Engineer: The target is a HEPN domain-containing protein from a Candidatus Bathyarchaeota archaeon, possibly just one domain of it: MELIDLASRGWALRYLREARAELRLAKEEPSLSLMFSLEAARKAQACIYHCLGSAQALEMLVLDAVMEHKTPSDKVIRLLMATEQLIHAISGTEDPREAYRLASGAVELAARVVREVLGRGEGER

The starting design is a 63-residue minibinder: MSPEMEAILTQVFHFLRQGNKDNAILILEVAGGKTAEEIAEIFEAAGSAKEAAEALEKYLKEQ

Predicted structure:
Amino acid sequence: MELIDLASRGWALRYLREARAELRLAKEEPSLSLMFSLEAARKAQACIYHCLGSAQALEMLVLDAVMEHKTPSDKVIRLLMATEQLIHAISGTEDPREAYRLASGAVELAARVVREVLGRGEGER
Amino acid sequence: MSPEMEAILTQVFHFLRQGNKDNAILILEVAGGKTAEEIAEIFEAAGSAKEAAEALEKYLKEQ
């Protein structure tokens, strides 16, 4: 169980770090900004996806199902779907500033999900 | 307003322009914090995504 937690946590944190690097490249390389913004949003989505695979997130899902709470995992699943819609919007825009701003928001939201999922597990229930 | 909140609000306006008030509220709930909670409450009271966008613009002007 702890090995699975560490692996899922590691992948989520790695994707977040890479998404932030893509955003920096989007800002530094204007001619490729649309491409880097799209990659940043895709990596933000991958980060959120791996939060669903963490052992702590799975335990929260089971706990919430037993207690009938509205759960962070429901919110995370909904956010994953919304992030897919944002990725489509980014791929369809010709405005690199809009693409960058949308991608930045996706990365910030992924960071918030990581904090919620990993911090809740560490901070007790 | 912080760059992080500005990025969040860009997504919020994106979904409101698409008529998707529910996703706009979801984005704010995930973002968290006092400002996001205040805006989400305004959106809950709004009857449509258009009304929510108008209310948000008014809220931001008053800040």

Where do they meet?

Analyst: On a helical face of the target, where Leu79, Ala82, Leu86, Leu102, Gly105 and Leu109 form a largely nonpolar patch bordered by the charged Lys75, Arg78, Arg101, Glu108 and Arg112. The binder covers it with its first helix, from Glu4 to Phe15, and its second, through Leu26, Ile27, Val30 and Ala31. Nothing here is measured in a lab: structures and effects alike are computed predictions.

Engineer: What does T10S/A31E do, with a substitution in each of those helices?

Analyst: It is predicted to stabilize the complex. The binder's Ser10 gives up threonine's contact with the target's Leu102 but hydrogen-bonds to Arg101. Glu31 keeps the backbone hydrogen bond to the target's Arg112, though it lies near the like-charged Glu108. The first helix also gains contact with the target's Gly105. Either substitution could be responsible, and both enter the current lead.

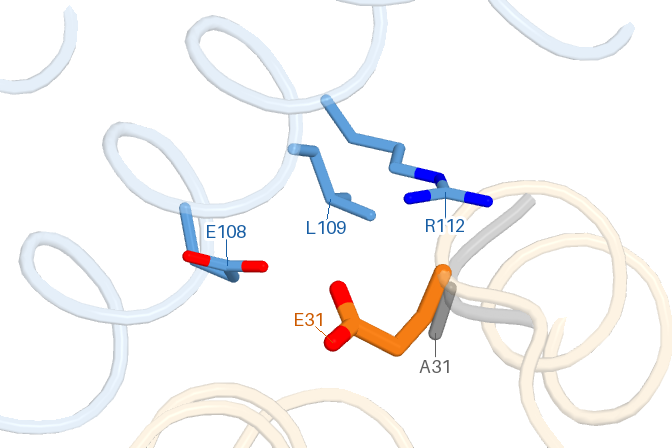
A31E is shown beside the target's Glu108, Leu109 and Arg112, with the old side chain gray, the new one orange and target residues blue. Each close-up shows one of several predicted models, with close polar atoms joined by dashes; the text follows the consensus of the predictions, so the two can differ.

Engineer: And Q11I, in the first helix?

Analyst: Predicted binding is greatly improved. The binder's Gln11 lies against the target's Leu86, Leu102 and Gly105, hydrogen-bonding to the Leu102 backbone. Isoleucine loses that bond but touches the same residues. A hydrocarbon probably suits this leucine-lined spot better than an amide, which is costly to strip of water. Ile11 joins the current lead.

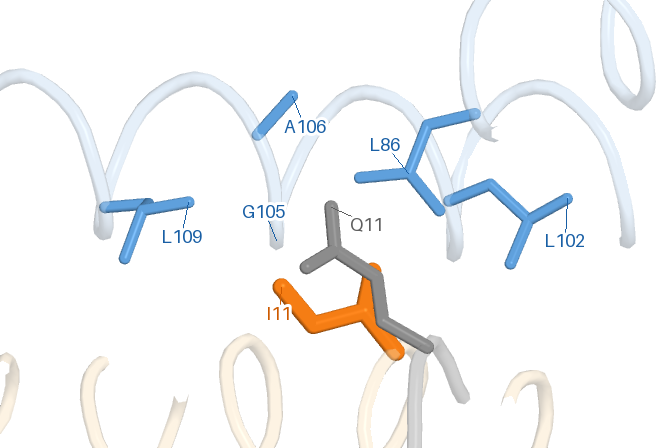
Q11I is shown with the target's Leu86, Leu102, Gly105 and Leu109.

Engineer: How does H14K/V30L compare with that?

Analyst: Predicted binding is reduced. The binder's His14 touches the target's Leu86 and Leu102, whereas lysine reaches only Leu102. Leu30 gains a backbone hydrogen bond to the target's Arg112 but loses valine's contact with Leu79. Thinner coverage of the leucines may be the cost, though I can't divide it between the substitutions. Neither is kept.

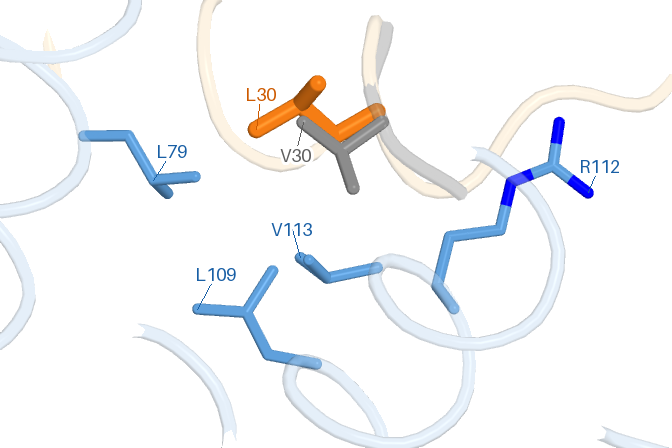
V30L is shown with the target's Leu79, Leu109, Arg112 and Val113.

Engineer: What about I8R/L26Q?

Analyst: That pair is predicted to destabilize the complex severely. The binder's Arg8 still lies against the target's Glu108, as isoleucine does, and reaches Leu109, but it brings a positive charge close to Arg112. Gln26 retains leucine's contact with the target's Arg78 and loses Leu79. Repulsion and lost nonpolar packing are both plausible causes, and the current lead stands.

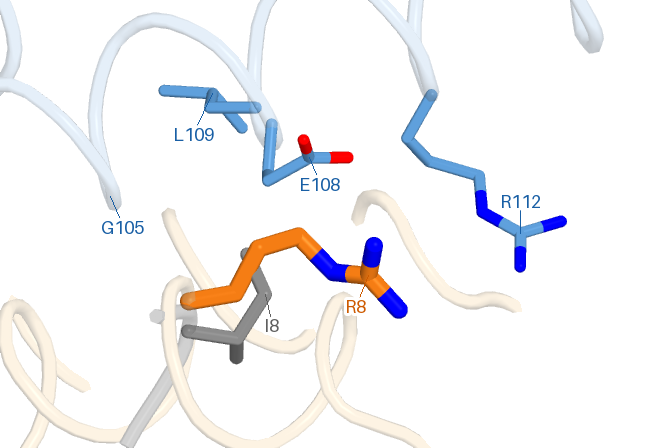
I8R is shown with the target's Gly105, Glu108, Leu109 and Arg112.

Engineer: Where does I11E/L26M come out?

Analyst: Predicted binding is sharply reduced, and the binder has no reliable placement, so I can't describe new contacts. Glutamate would put a charge where the binder's Ile11 meets the target's Leu86 and Leu102. That seems harsher than methionine replacing Leu26 beside the target's Arg78 and Leu79, but neither is seen alone. Both are dropped.

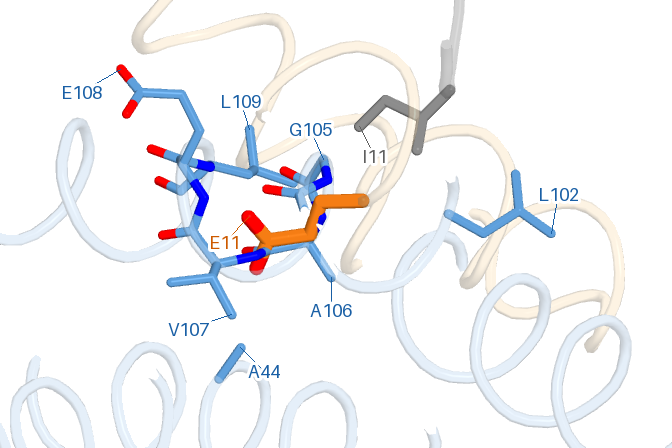
I11E, laid onto the earlier design's pose, is shown with the target's Leu102, Gly105, Ala106 and Leu109.

Engineer: What happens with A7I/I11L, both in the first helix?

Analyst: The complex is predicted to be destabilized. The binder's Ile7 touches the target's Ser104 just as alanine does, while Leu11 keeps Leu86 and Gly105 but misses Leu102. Elsewhere, the binder's His14 leaves Leu86, and its Glu31 loses a salt bridge that the current lead makes with Arg112. The altered branching may shift the helix. The pair is set aside.

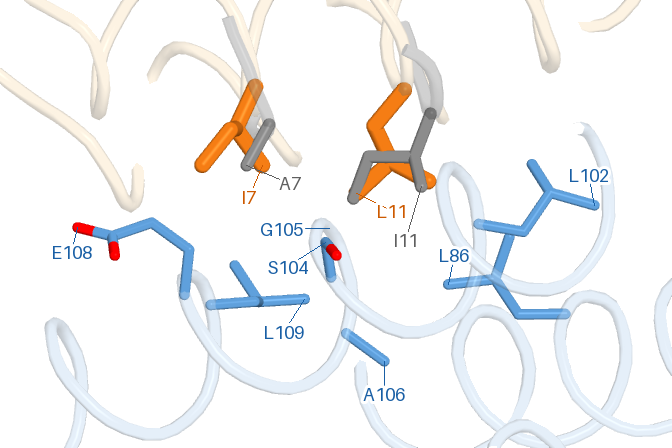
A7I and I11L are shown with the target's Leu86, Leu102, Ser104 and Gly105.

Engineer: And I27F alone, in the second helix?

Analyst: It is predicted to destabilize the complex strongly. The binder's Ile27 rests on the target's Leu109, and phenylalanine adds Leu79 and Ala82. Meanwhile, the binder's Ile11 loses the target's Leu102 and His14 loses Leu86. I infer that the ring wedges the first helix out of position, so more contact locally can mean a poorer fit overall. Ile27 stays.

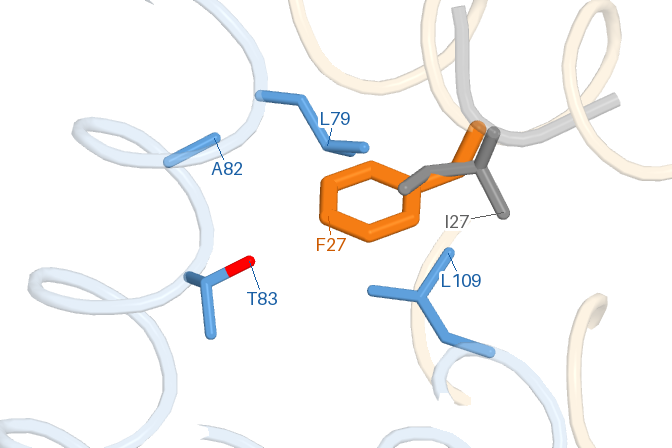
I27F is shown with the target's Leu79, Ala82, Thr83 and Leu109.

Engineer: What does R17K/D22E change?

Analyst: Predicted binding is unchanged. The binder's Arg17 only grazes the target's Glu98, and lysine finds no lasting partner. Asp22 has a backbone hydrogen bond with the target's Arg78, which Glu22 merely brushes. Both substitutions preserve charge at what looks like a forgiving edge, and neither is adopted.

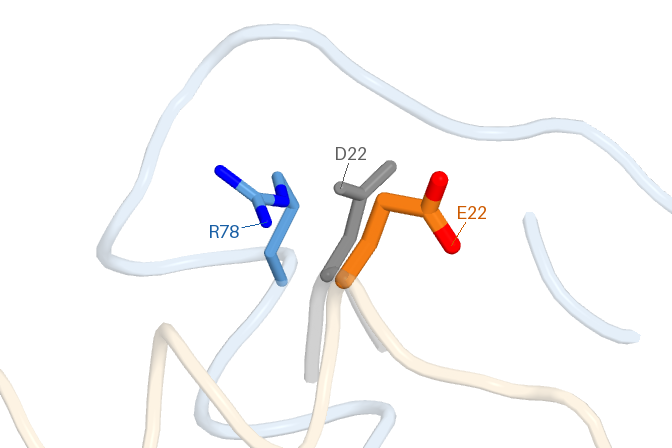
D22E is shown with the target's Arg78.

Engineer: How about A7L?

Analyst: It makes no appreciable difference to predicted binding. Where the binder's Ala7 touches the target's Ser104, leucine leans on Glu108. The binder's Ile11 gains the target's Leu109, but Glu31 loses its salt bridge, so the changes may cancel. The position evidently has room for a larger residue, although the current lead keeps alanine.

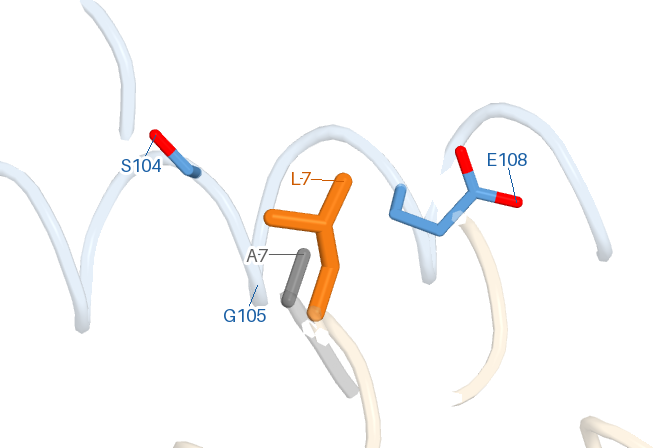
A7L is shown with the target's Ser104, Gly105 and Glu108.

Engineer: And E29Q, which removes a charge from the second helix?

Analyst: Predicted binding stays about level. The binder's Glu29 forms a salt bridge with the target's Lys75, while glutamine makes only glancing contact. Charge pairs at an interface's rim often contribute little because water competes for both partners, which may apply here. Glu29 remains.

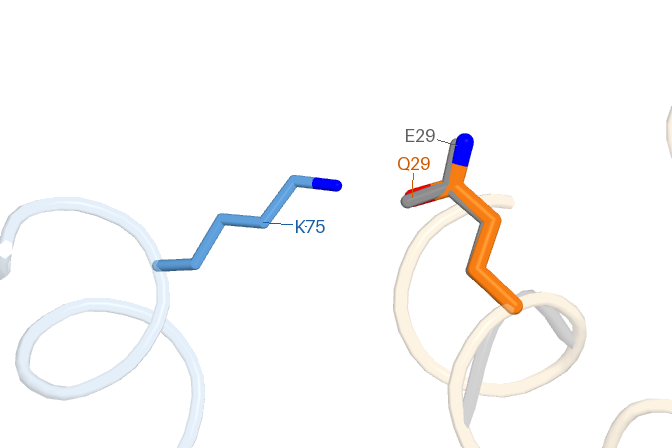
E29Q is shown with the target's Lys75.

Engineer: What comes of E4R/H14I?

Analyst: The predicted stability of the complex is essentially the same. Replacing the binder's Glu4 with arginine turns simple contact with the target's Glu108 into a salt bridge and a backbone hydrogen bond, but places like charges together near Arg112. Ile14 keeps the target's Leu102 and loses histidine's contact with Leu86. Gains and losses may offset each other, and neither substitution carries forward.

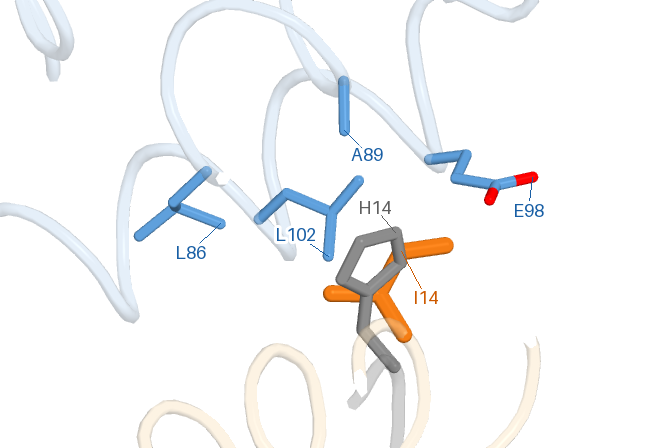
H14I is shown with the target's Leu86, Ala89, Glu98 and Leu102.

Engineer: What about I8A/I11L?

Analyst: Predicted binding is again unchanged. The binder's Ala8 loses isoleucine's contact with the target's Glu108, which Ala7 and Glu31 now touch. Leu11 covers the target's Leu86, Leu102 and Gly105, like isoleucine. So leucine can serve here, suggesting that the loss with A7I/I11L involves Ile7 or the combination. The current lead holds.

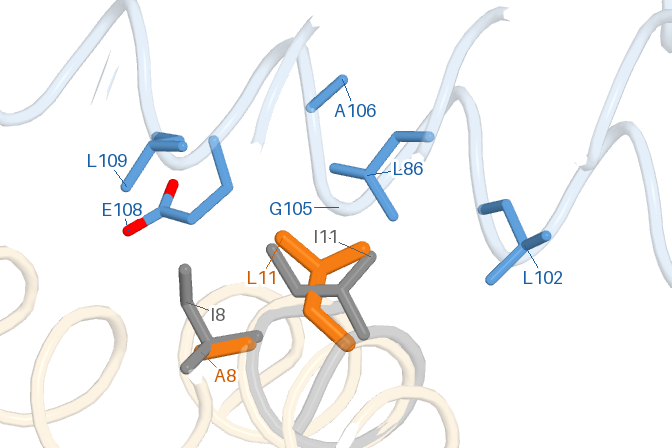
I8A and I11L are shown with the target's Leu86, Leu102, Gly105 and Glu108.

Engineer: And the broader set A7P/I11L/E31A/K61E?

Analyst: It is predicted to be neutral. The binder's Pro7 keeps alanine's contact with the target's Ser104, and Leu11 extends to Leu109. Ala31 trades the Arg112 salt bridge for a backbone hydrogen bond and removes the like charge near Glu108. Position 61, in the binder's fourth helix, has no stable target contact either way. Glu31 looks dispensable, but this design isn't adopted.

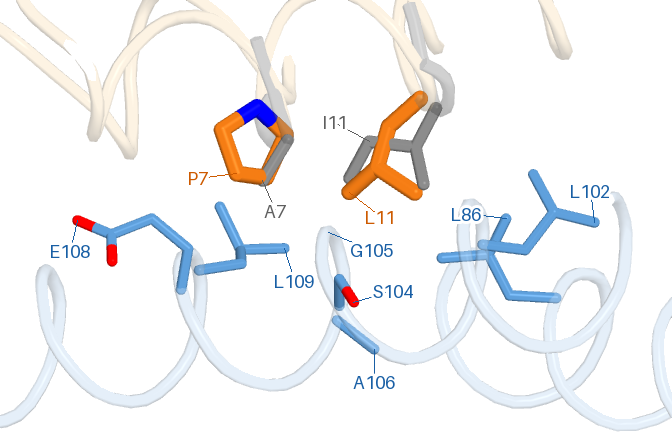
A7P and I11L are shown with the target's Leu86, Leu102, Ser104 and Leu109.

Engineer: How does A7K/H14Y/E31A/F43L fare?

Analyst: Predicted binding is improved. The binder's Lys7 spans the target's Ser104 and Glu108, a suitable neighbor for a positive charge. Tyr14 keeps Leu86 and Leu102 and adds Ala89, perhaps because its larger ring covers more nonpolar surface. Ala31 gives up the salt bridge, but it and Gly32 form backbone hydrogen bonds with the target's Arg112, and Ile11 gains Leu109. Position 43, in the binder's third helix, stays off the interface. No single substitution can take the credit, and together they become the current lead.

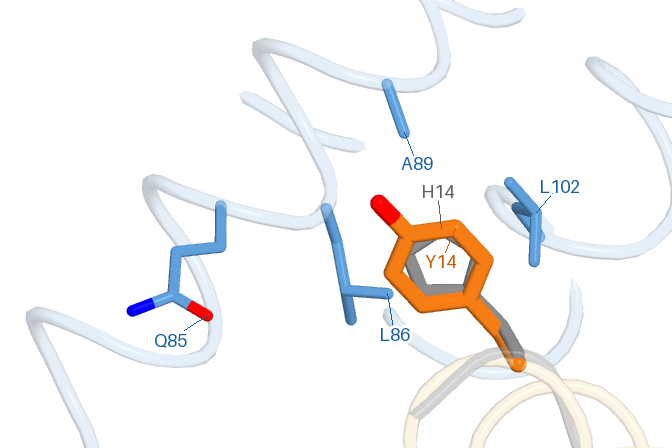
H14Y is shown with the target's Gln85, Leu86, Ala89 and Leu102.

Engineer: From there, what does I27H/E29Q do?

Analyst: It is predicted to destabilize the complex substantially. The binder's His27 adds the target's Leu79 to its Leu109 contact, while Ile11 loses Leu102 and Leu109. Gln29 replaces the Lys75 salt bridge with a hydrogen bond. Since E29Q alone is neutral in the earlier lead, histidine is the likelier cause, echoing the disruption from phenylalanine's ring. Both are rejected.

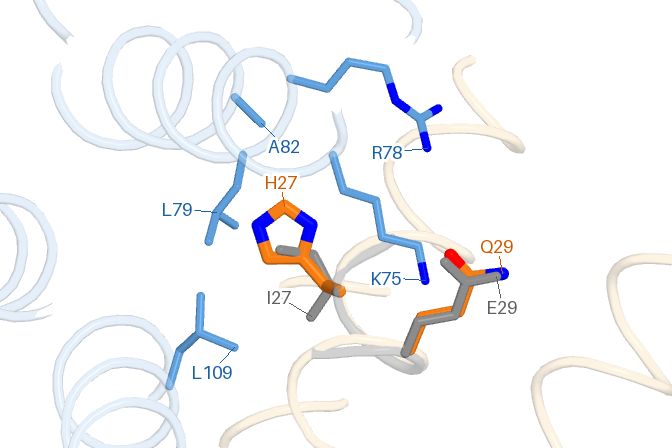
I27H and E29Q are shown with the target's Lys75, Leu79, Ala82 and Leu109.

Engineer: And I11S/F15L?

Analyst: Predicted binding is heavily reduced, with no dependable pose to inspect. In the current lead, the binder's Ile11 sits among the target's leucines, and Phe15 covers Ala82, Gln85 and Leu86. Shrinking both, and making one polar, probably removes much of the nonpolar core, though their separate effects are unknown. Neither is kept.

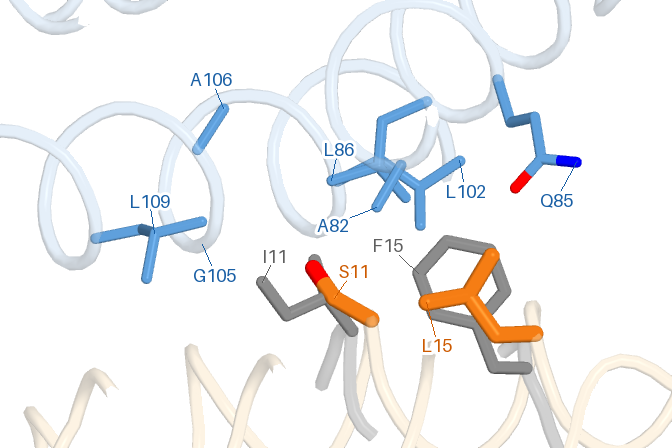
I11S and F15L are shown with the target's Ala82, Gln85, Leu86, Leu102 and Leu109.

Engineer: Which design is best overall?

Analyst: The one carrying A7K/T10S/Q11I/H14Y/F43L relative to the start, with position 31 back at alanine. Its interface is modelled confidently, and its predicted binding is greatly improved over the starting design. Its sequence is: MSPEMEKILSIVFYFLRQGNKDNAILILEVAGGKTAEEIAEILEAAGSAKEAAEALEKYLKEQ

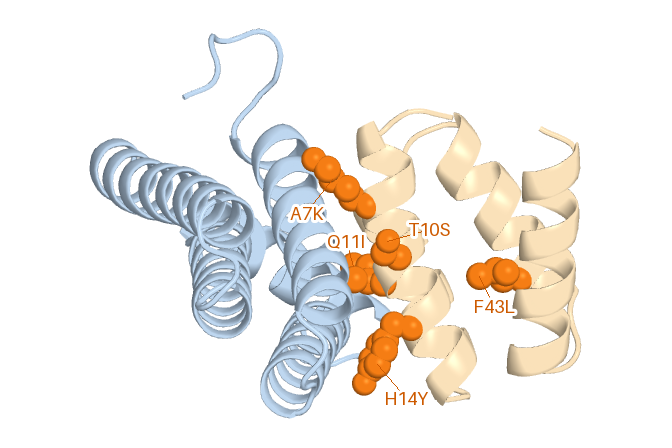
The whole final complex is shown with the target pale blue, the binder pale orange and side chains that differ from the start as orange spheres.

Engineer: So what does this target want from a binder?

Analyst: The predictions favor nonpolar side chains that fit its leucine patch closely. The clearest case is binder position 11, where isoleucine meets the target's Leu86, Leu102, Gly105 and Leu109, and leucine sometimes serves. Position 27 favors a compact aliphatic residue against Leu109. The best design also places Tyr14 and Phe15 around the target's Leu86, and Leu26 and Val30 on Leu79, though the evidence for those comes from combined substitutions.

The rim looks more tolerant. Binder position 7 accepts several side chains, the salt bridges from positions 29 and 31 appear optional, and backbone hydrogen bonds can engage the target's Arg112. The predictions argue against rings at position 27 and, less directly, against charged or small polar residues at 11, arginine at 8 and anything that uncovers the target's leucines.